# Designing a minibinder for a Raf kinase inhibitor-like protein

The target is a YbhB/YbcL family Raf kinase inhibitor-like protein from a Dependentiae bacterium, possibly a single domain of the full protein.

Target sequence: MLAATSCSVDAFRRRGYKKGTKAKTVTTFVLQSSAFARNGDIPEEYTCDGRDVSPPLRWENVPKETKSFALLCEDPDAVGGKVWVHWVLFNIPANVRDLSADVQASSIGAVEGTTSWRATKYGGPCPPLKKHRYVFTVYALNVPKLQLTTAAKHSALKRAMKEHTLGKAVLIGRYQRPKNRAEKSR

The binding site is mostly loops. It includes the target's Cys48 to Asp52, Ala78 to Val83, Ser116 to Arg118 and Cys126 to Leu129, along with Trp84 on a strand and the region around Lys153. The binder has 63 residues and meets this surface with two helices and a loop.

Starting binder: MTKEENEEFLTKLLLAVIALLEATKDEHLKKIYKKQVYQVATFLIASINGGDSDDVDVSFDFD

In silico complex, binder last:
């Protein structure tokens, strides 16, 4: 009885492992945050309603030949039907796998370009209406450095990356400003 | 939505956010509404000019 039960379970696991569970090798470049779940709400700390600092981010399963990273944060749901750029970051060294909250780009040898806010730093979600998506994308690049300055906007960054991108990983957060009402106008 | 309808929407939104900015005494809310005025005005000007919002540069003195 024990041998038959053990055989059945082991056979399932062994056969599943060898036959039915040819699981895909996990090679997917992935971006995550310890502060919010995929498609989850971005905490107020990282928005205009709080400290307006960059969220913590981490990536894994980096493409082999990666020599640097770039990162964008974009709002595709901005009013007027255009994209609003919240963060432009590049020349992240190949050994970096995470960004702490409120990261100082210069402390890790990275460069911050110019956002739609006209700042060279992260500017958090601040949607005037409705809940918006905030799309964080990290790009793995096959060059150690892009020849760009802090004047670079997202279009210049995308152009410079075009022939160098080995892969990208996306994390979407969402944010809507708290409903606040007559109370605030008193 | 037509260009004209979108511009009318953005104009109404801009005026509403300006009204909120003028009504509040909270310094943190003022910073929020100034950012929202900037964003909405940027999209409105880009629409009127037929250009990209990345090429618009508005300047406000909210002092």
């Amino acid at each position: 009885m024990l041998a038959a039960t053990s055989c059945s379970v082991d056979a399932f696991r062994r056969r599943g492992y060898k036959k039915g569970t040819k699981a895909k090798t996990v090679t997917t470049f992935v971006l995550q945050s310890s502060a919010f779940a995929r498609n989850g709400d971005i905490p107020e700390e990282y928005t205009c309603d709080g400290r307006d600092v960059s969220p913590p981010l981490r990536w894994e399963n980096v493409p082999k030949e990666t020599k640097s990273f770039a990162l964008l944060c974009e709002d595709p749901d901005a009013v007027g039907g255009k994209v609003w750029v919240h963060w432009v970051l590049f020349n992240i060294p190949a050994n970096v796998r995470d960004l702490s909250a409120d990261v100082q780009a210069s402390s890790i040898g990275a460069v911050e370009g110019t956002t739609s806010w006209r700042a060279t730093k992260y500017g958090g979600p601040c949607p005037p209406l409705k809940k918006h998506r905030y799309v964080f994308t990290v790009y793995a690049l096959n060059v150690p450095k892009l020849q760009l300055t802090t004047a670079a906007k997202h279009s210049a960054l995308k152009r410079a990356m075009k022939e160098h991108t080995l892969g990208k990983a996306v994390l979407i957060g969402r944010y809507q400003r708290p409903k606040n009402r007559a109370e605030k106008s008193r | 939505m037509t260009k004209e309808e979108n511009e009318e929407f953005l104009t109404k939104l801009l005026l509403a956010v300006i009204a909120l900015l003028e009504a509040t005494k909270d310094e943190h809310l003022k910073k929020i509404y100034k950012k929202q005025v900037y964003q909405v005005a940027t999209f409105l000007i880009a629409s009127i000019n037929g250009g990209d919002s990345d090429d618009v540069d508005v300047s406000f003195d909210f002092d």

All structures and binding effects described here are predicted by computation, not measured. Each variant mutates one binder residue and is compared with the parent sequence, the best design up to that point.

## 1. What does Ile32→Val do in helix 2?

Result: The mutation is predicted to be neutral and is not kept. The binder's Ile32 rests against the target's Cys48, Asp49, Cys126 and Arg177. Valine, one carbon shorter, reaches only Cys48 and Arg177, which suggests that the other contacts add little.

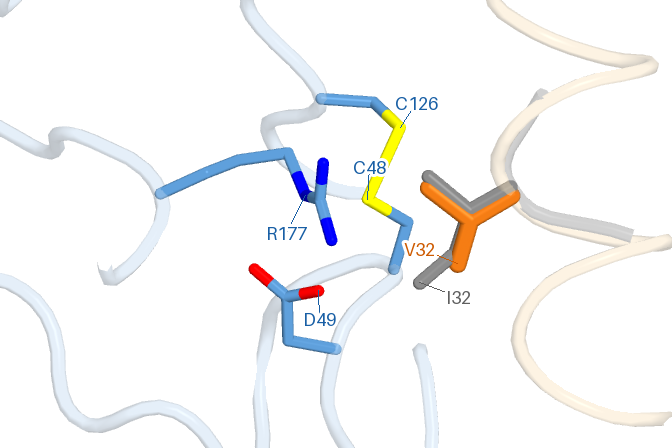
Ile32→Val beside the target's Cys48, Asp49, Cys126 and Arg177, with the old side chain gray, the new one orange and target residues blue. The close-ups each come from a single predicted structure, whose polar contacts are dashed; some don't hold up in repeat predictions, and the text doesn't count them.

## 2. How does Phe43→Trp fare?

Result: The variant ranks far lower. Phe43, in binder helix 2, lies against the target's Ala78, Val79, Lys82 and Trp84. With tryptophan, the binder can no longer be placed reliably, so there are no new contacts to read. The larger ring may simply not fit.

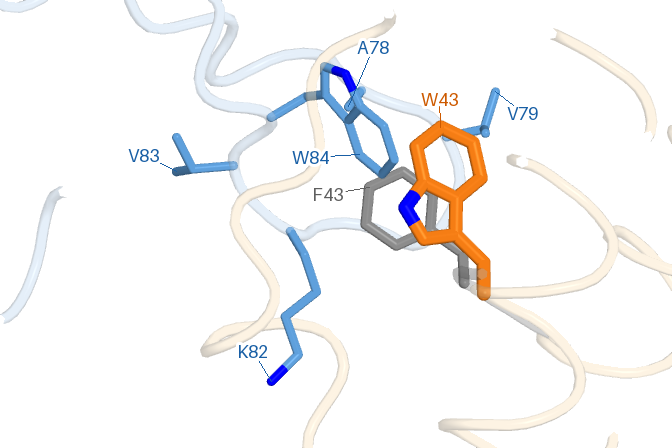
Phe43→Trp overlaid on the parent's pose, near the target's Ala78, Val79, Lys82 and Trp84.

## 3. What happens with Ile32→Asp?

Result: This is a large predicted loss. The isoleucine's contacts give way to an uncertain binding arrangement. Since valine is tolerated, the likely problem is putting a negative charge in a nonpolar residue's place, close to the target's own acidic Asp49.

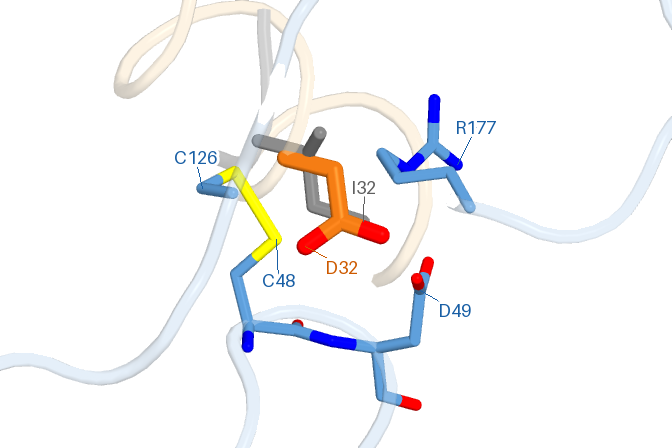
Ile32→Asp overlaid on the parent's pose, with the target's Cys48, Asp49, Cys126 and Arg177.

## 4. What does Leu13→Ala do in helix 1?

Result: It is predicted to be strongly deleterious. The binder's Leu13 covers a hydrophobic patch formed by the target's Val79, Pro128 and Leu129, while alanine makes no lasting contact. Binder Leu10 also loses target Gly80, and binder Gln36 loses its hydrogen bond to the backbone of target Pro127.

New contacts from binder Phe9 to target Val79 and from binder Asp54 to target Arg118 do not compensate. The leucine appears to anchor this side of the interface.

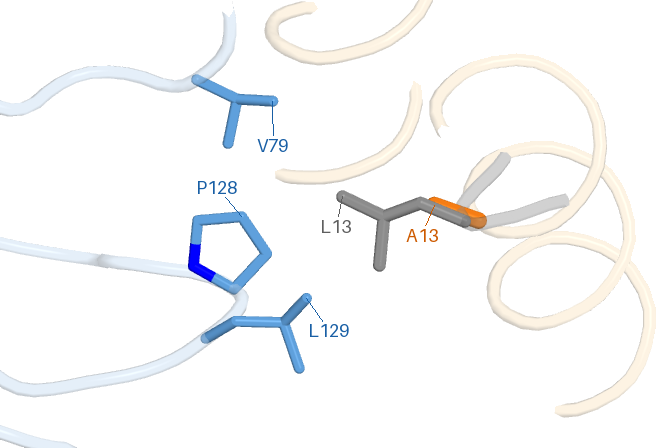
Leu13→Ala facing the target's Val79, Pro128 and Leu129.

## 5. How does Tyr38→Gln compare?

Result: The variant ranks lower. Tyr38, in binder helix 2, sits against the target's Trp84, Trp117 and Arg118. Glutamine touches only Trp117, though it adds a hydrogen bond to that residue's backbone. The bond seems a poor trade for a broad aromatic face.

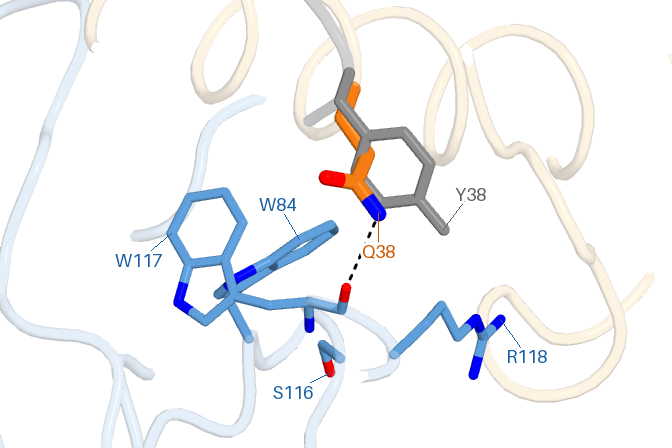
Tyr38→Gln with the target's Trp84, Trp117 and Arg118.

## 6. What is the effect of Leu13→Lys?

Result: Another large predicted loss. With lysine replacing the leucine that covers the target's Val79, Pro128 and Leu129, no dependable model of the complex emerges. Alanine is short and lysine is long but charged, so the patch probably needs both bulk and hydrophobicity.

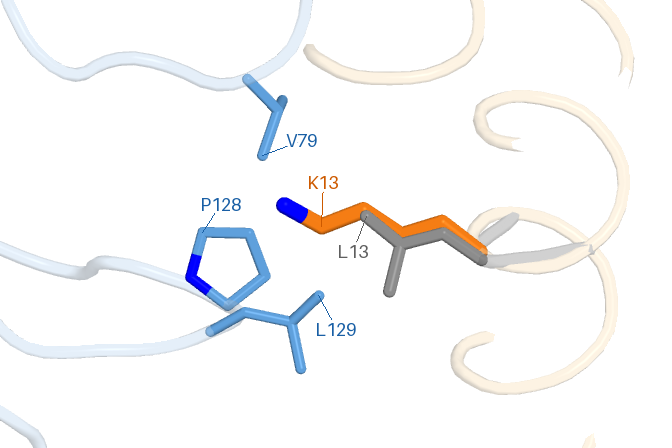
Leu13→Lys overlaid on the parent's pose, near the target's Val79, Pro128 and Leu129.

## 7. What does Tyr38→Phe change?

Result: The mutation is predicted to be beneficial, and the variant becomes the parent sequence. Phenylalanine meets the same target residues as tyrosine: Trp84, Trp117 and Arg118. The contacts therefore do not explain the gain. Possibly the ring does the useful work, while the hydroxyl costs energy to strip of water.

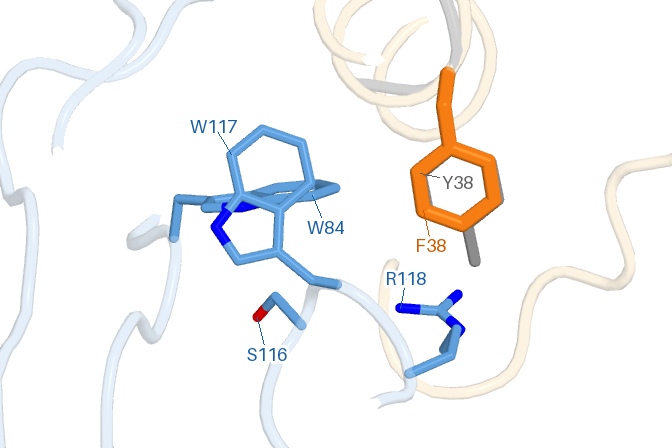
Tyr38→Phe alongside the target's Trp84, Trp117 and Arg118.

## 8. How does Phe43→Gln fare?

Result: It ranks higher, and Gln43 joins Phe38 in the parent sequence. Glutamine gives up the ring's contact with the target's Ala78 but stays against Val79 and Trp84, and it hydrogen-bonds to the backbone of Val79 and Lys82. Loops often leave backbone groups exposed, and an amide can pair with them as a phenyl ring cannot.

Elsewhere, binder Asn6 gains a hydrogen bond to the backbone of target Gly80, binder Ala46 meets target Lys82, and binder Asp54 forms a salt bridge with target Arg118. These may share in the gain.

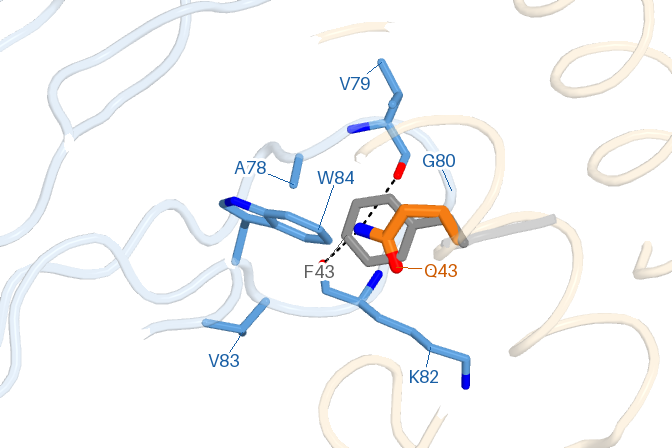
Phe43→Gln beside the target's Ala78, Val79, Gly80, Lys82 and Trp84.

## 9. What happens with Gln39→Arg?

Result: The variant ranks far below the parent sequence. Gln39, in binder helix 2, nestles against the target's Trp84 and Trp117. With arginine, the binder's placement becomes uncertain. Arginine often pairs well with tryptophan, but here its length or charge may be too much for the space.

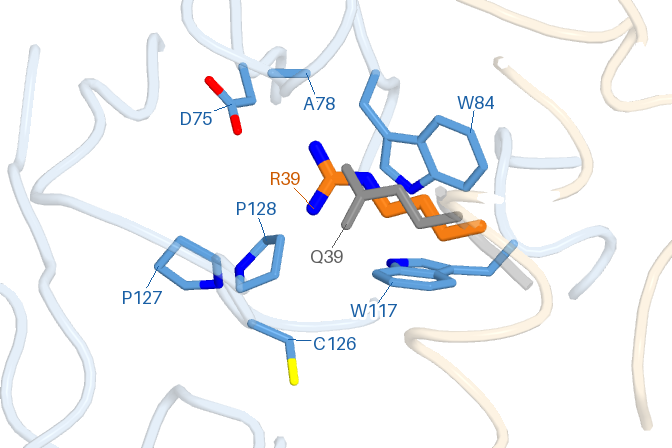
Gln39→Arg overlaid on the parent's pose, among the target's Asp75, Trp84, Trp117 and Cys126.

## 10. What does Val37→Ile do?

Result: There is no appreciable predicted change, and Val37 stays. Neither side chain makes a persistent target contact from this position in binder helix 2, so the extra carbon has no obvious way to help.

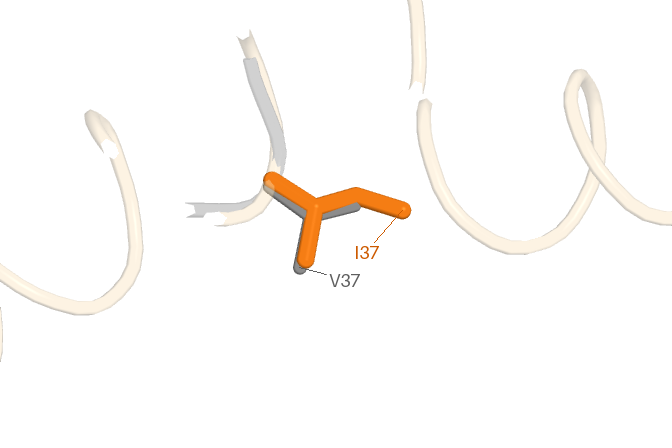
Val37→Ile, with no target residue close enough to be drawn.

## 11. How does Gln43→Leu compare?

Result: This is a predicted loss. Leucine touches the target's Ala78, Lys82 and Trp84, but cannot make glutamine's hydrogen bonds to the Val79 and Lys82 backbone. Binder Val40 gains contact with target Pro128, while the binder's Leu10, Leu13 and Ala46 lose the target's Gly80, Val79 and Lys82, respectively. The amide may help seat the binder against this whole loop.

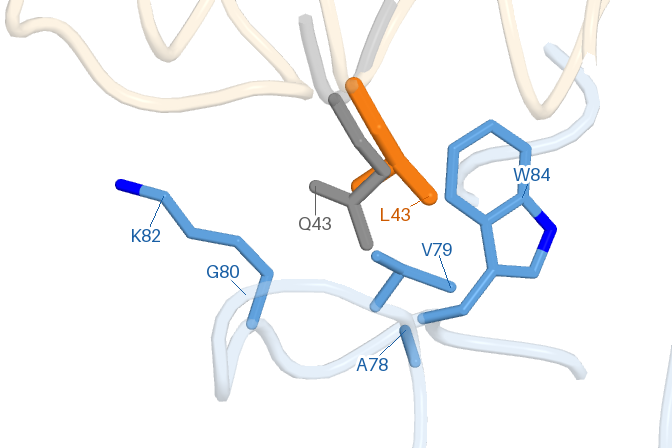
Gln43→Leu near the target's Ala78, Val79, Gly80, Lys82 and Trp84.

## 12. What does Asp54→Glu do in the binder's loop?

Result: It ranks level with the parent sequence and is not adopted. Aspartate forms a salt bridge with the target's Arg118 and hydrogen bonds with Ser116 and His154. Glutamate drops Arg118 and Ser116, leans against Lys153 and His154, and hydrogen-bonds to His154 and Ser155.

Both keep a backbone hydrogen bond with target Lys153, and in the variant binder Ser53 also touches target Trp84. The two arrangements appear to be an even exchange.

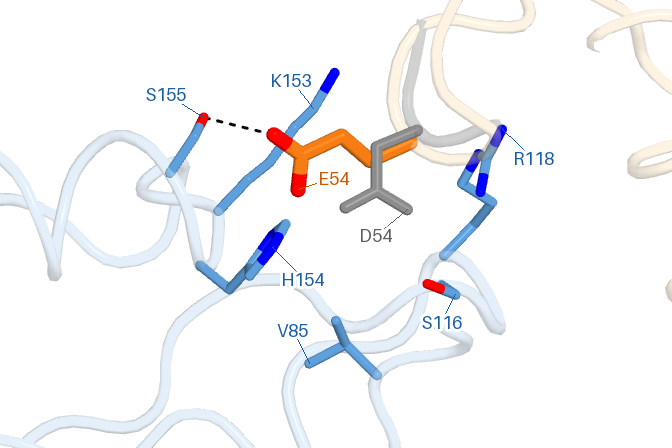
Asp54→Glu among the target's Ser116, Arg118, Lys153, His154 and Ser155.

## 13. What is the effect of Gln43→Glu?

Result: The mutation is predicted to be deleterious. Glutamate touches the target's Gly80 and Trp84, but the hydrogen bonds to Val79 and Lys82 disappear. So do the links from binder Asn6 to target Gly80 and from binder Ala46 to target Lys82.

Glutamate has nearly glutamine's shape, yet its charged side chain cannot donate a hydrogen bond. Together with the other residues tried here, this points to the neutral amide as the useful feature.

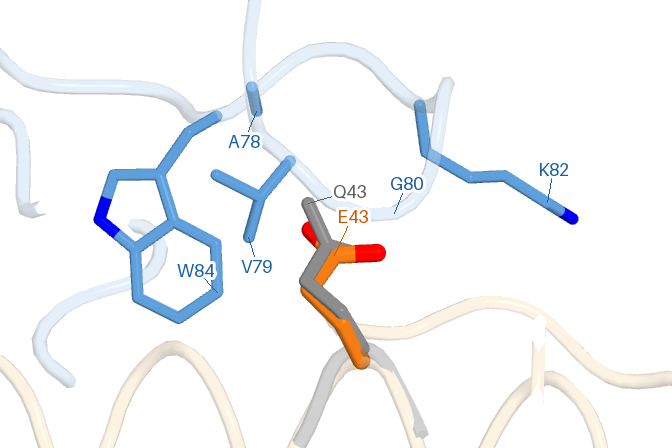
Gln43→Glu beside the target's Val79, Gly80, Lys82 and Trp84.

## 14. How does Ile32→Val fare alongside Phe38 and Gln43?

Result: It is again predicted to be neutral, and Ile32 stays. In this parent sequence, isoleucine touches the target's Cys48, Asp49 and Arg177. Valine loses Asp49, so either branched nonpolar residue seems adequate.

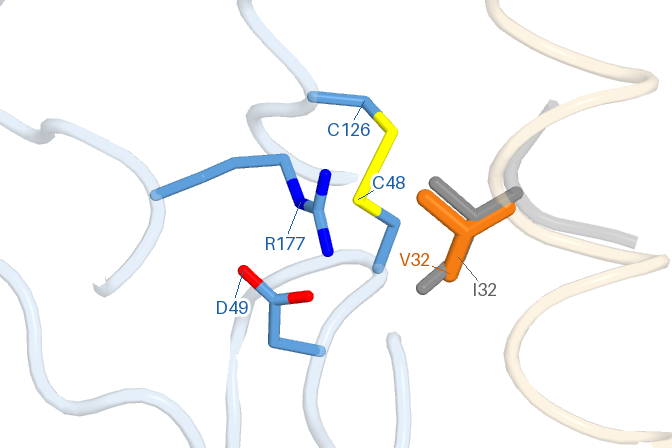
Ile32→Val with the target's Cys48, Asp49, Cys126 and Arg177.

## 15. What does Ser53→Ile change?

Result: This is a predicted gain, and Ile53 enters the parent sequence. Serine, in the binder's loop, offers only a backbone hydrogen bond with the target's Arg118. Isoleucine keeps that bond and settles against the target's Lys82 and Trp84, probably burying more nonpolar surface.

Binder Gln43 shifts from target Trp84 toward Gly80 and Lys82. Binder Asp54 gains contact with target Lys153 but loses its Ser116 hydrogen bond and Arg118 salt bridge, another sign that those are dispensable.

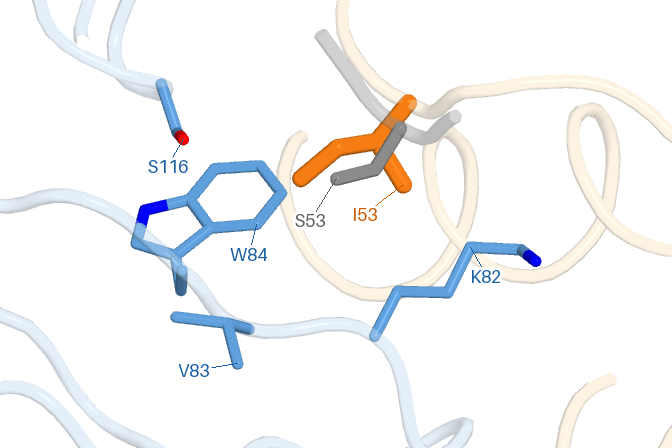
Ser53→Ile near the target's Lys82, Val83, Trp84 and Ser116.

## 16. What happens with Gln39→Met?

Result: The variant ranks about the same and is not kept. Methionine lies against the target's Trp84 and Trp117 just as glutamine does. Given the arginine result, an uncharged side chain of moderate length seems to matter more here than an amide.

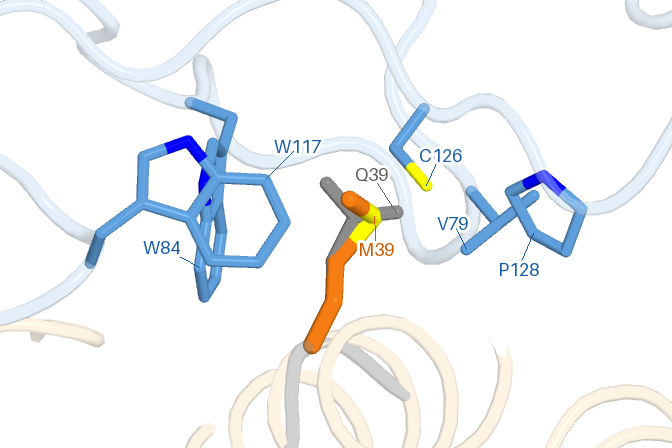
Gln39→Met among the target's Val79, Trp84, Trp117, Cys126 and Pro128.

## What this target wants from a binder

The best design carries Tyr38→Phe, Phe43→Gln and Ser53→Ile. It ranks far higher than the starting binder, and its interface is predicted with confidence.

Final binder: MTKEENEEFLTKLLLAVIALLEATKDEHLKKIYKKQVFQVATQLIASINGGDIDDVDVSFDFD

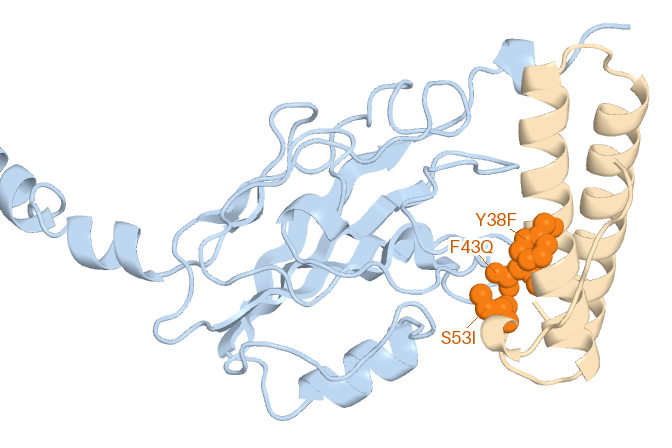
The final complex, with the target pale blue, the binder pale orange and side chains that differ from the start as orange spheres.

The predictions favor nonpolar side chains on the target's hydrophobic surfaces: binder Leu13 over Val79, Pro128 and Leu129, binder Phe38 against Trp84, Trp117 and Arg118, and binder Ile53 against Lys82 and Trp84. At binder position 43, they favor glutamine, whose amide can bond to the target's loop backbone.

Binder position 32 accepts isoleucine or valine, 39 accepts glutamine or methionine, and 54 accepts either acidic residue. The binder's Lys35 forms a salt bridge with target Asp52, and its His28 and Gln36 hydrogen-bond to target backbone, though no variant tests these residues.

The predictions argue against shrinking the binder's Leu13, replacing the ring at 38 with glutamine, or putting a hydrophobic residue at 43, especially tryptophan. They also disfavor each charge introduced at the helical contacts: lysine at 13, aspartate at 32, arginine at 39 and glutamate at 43.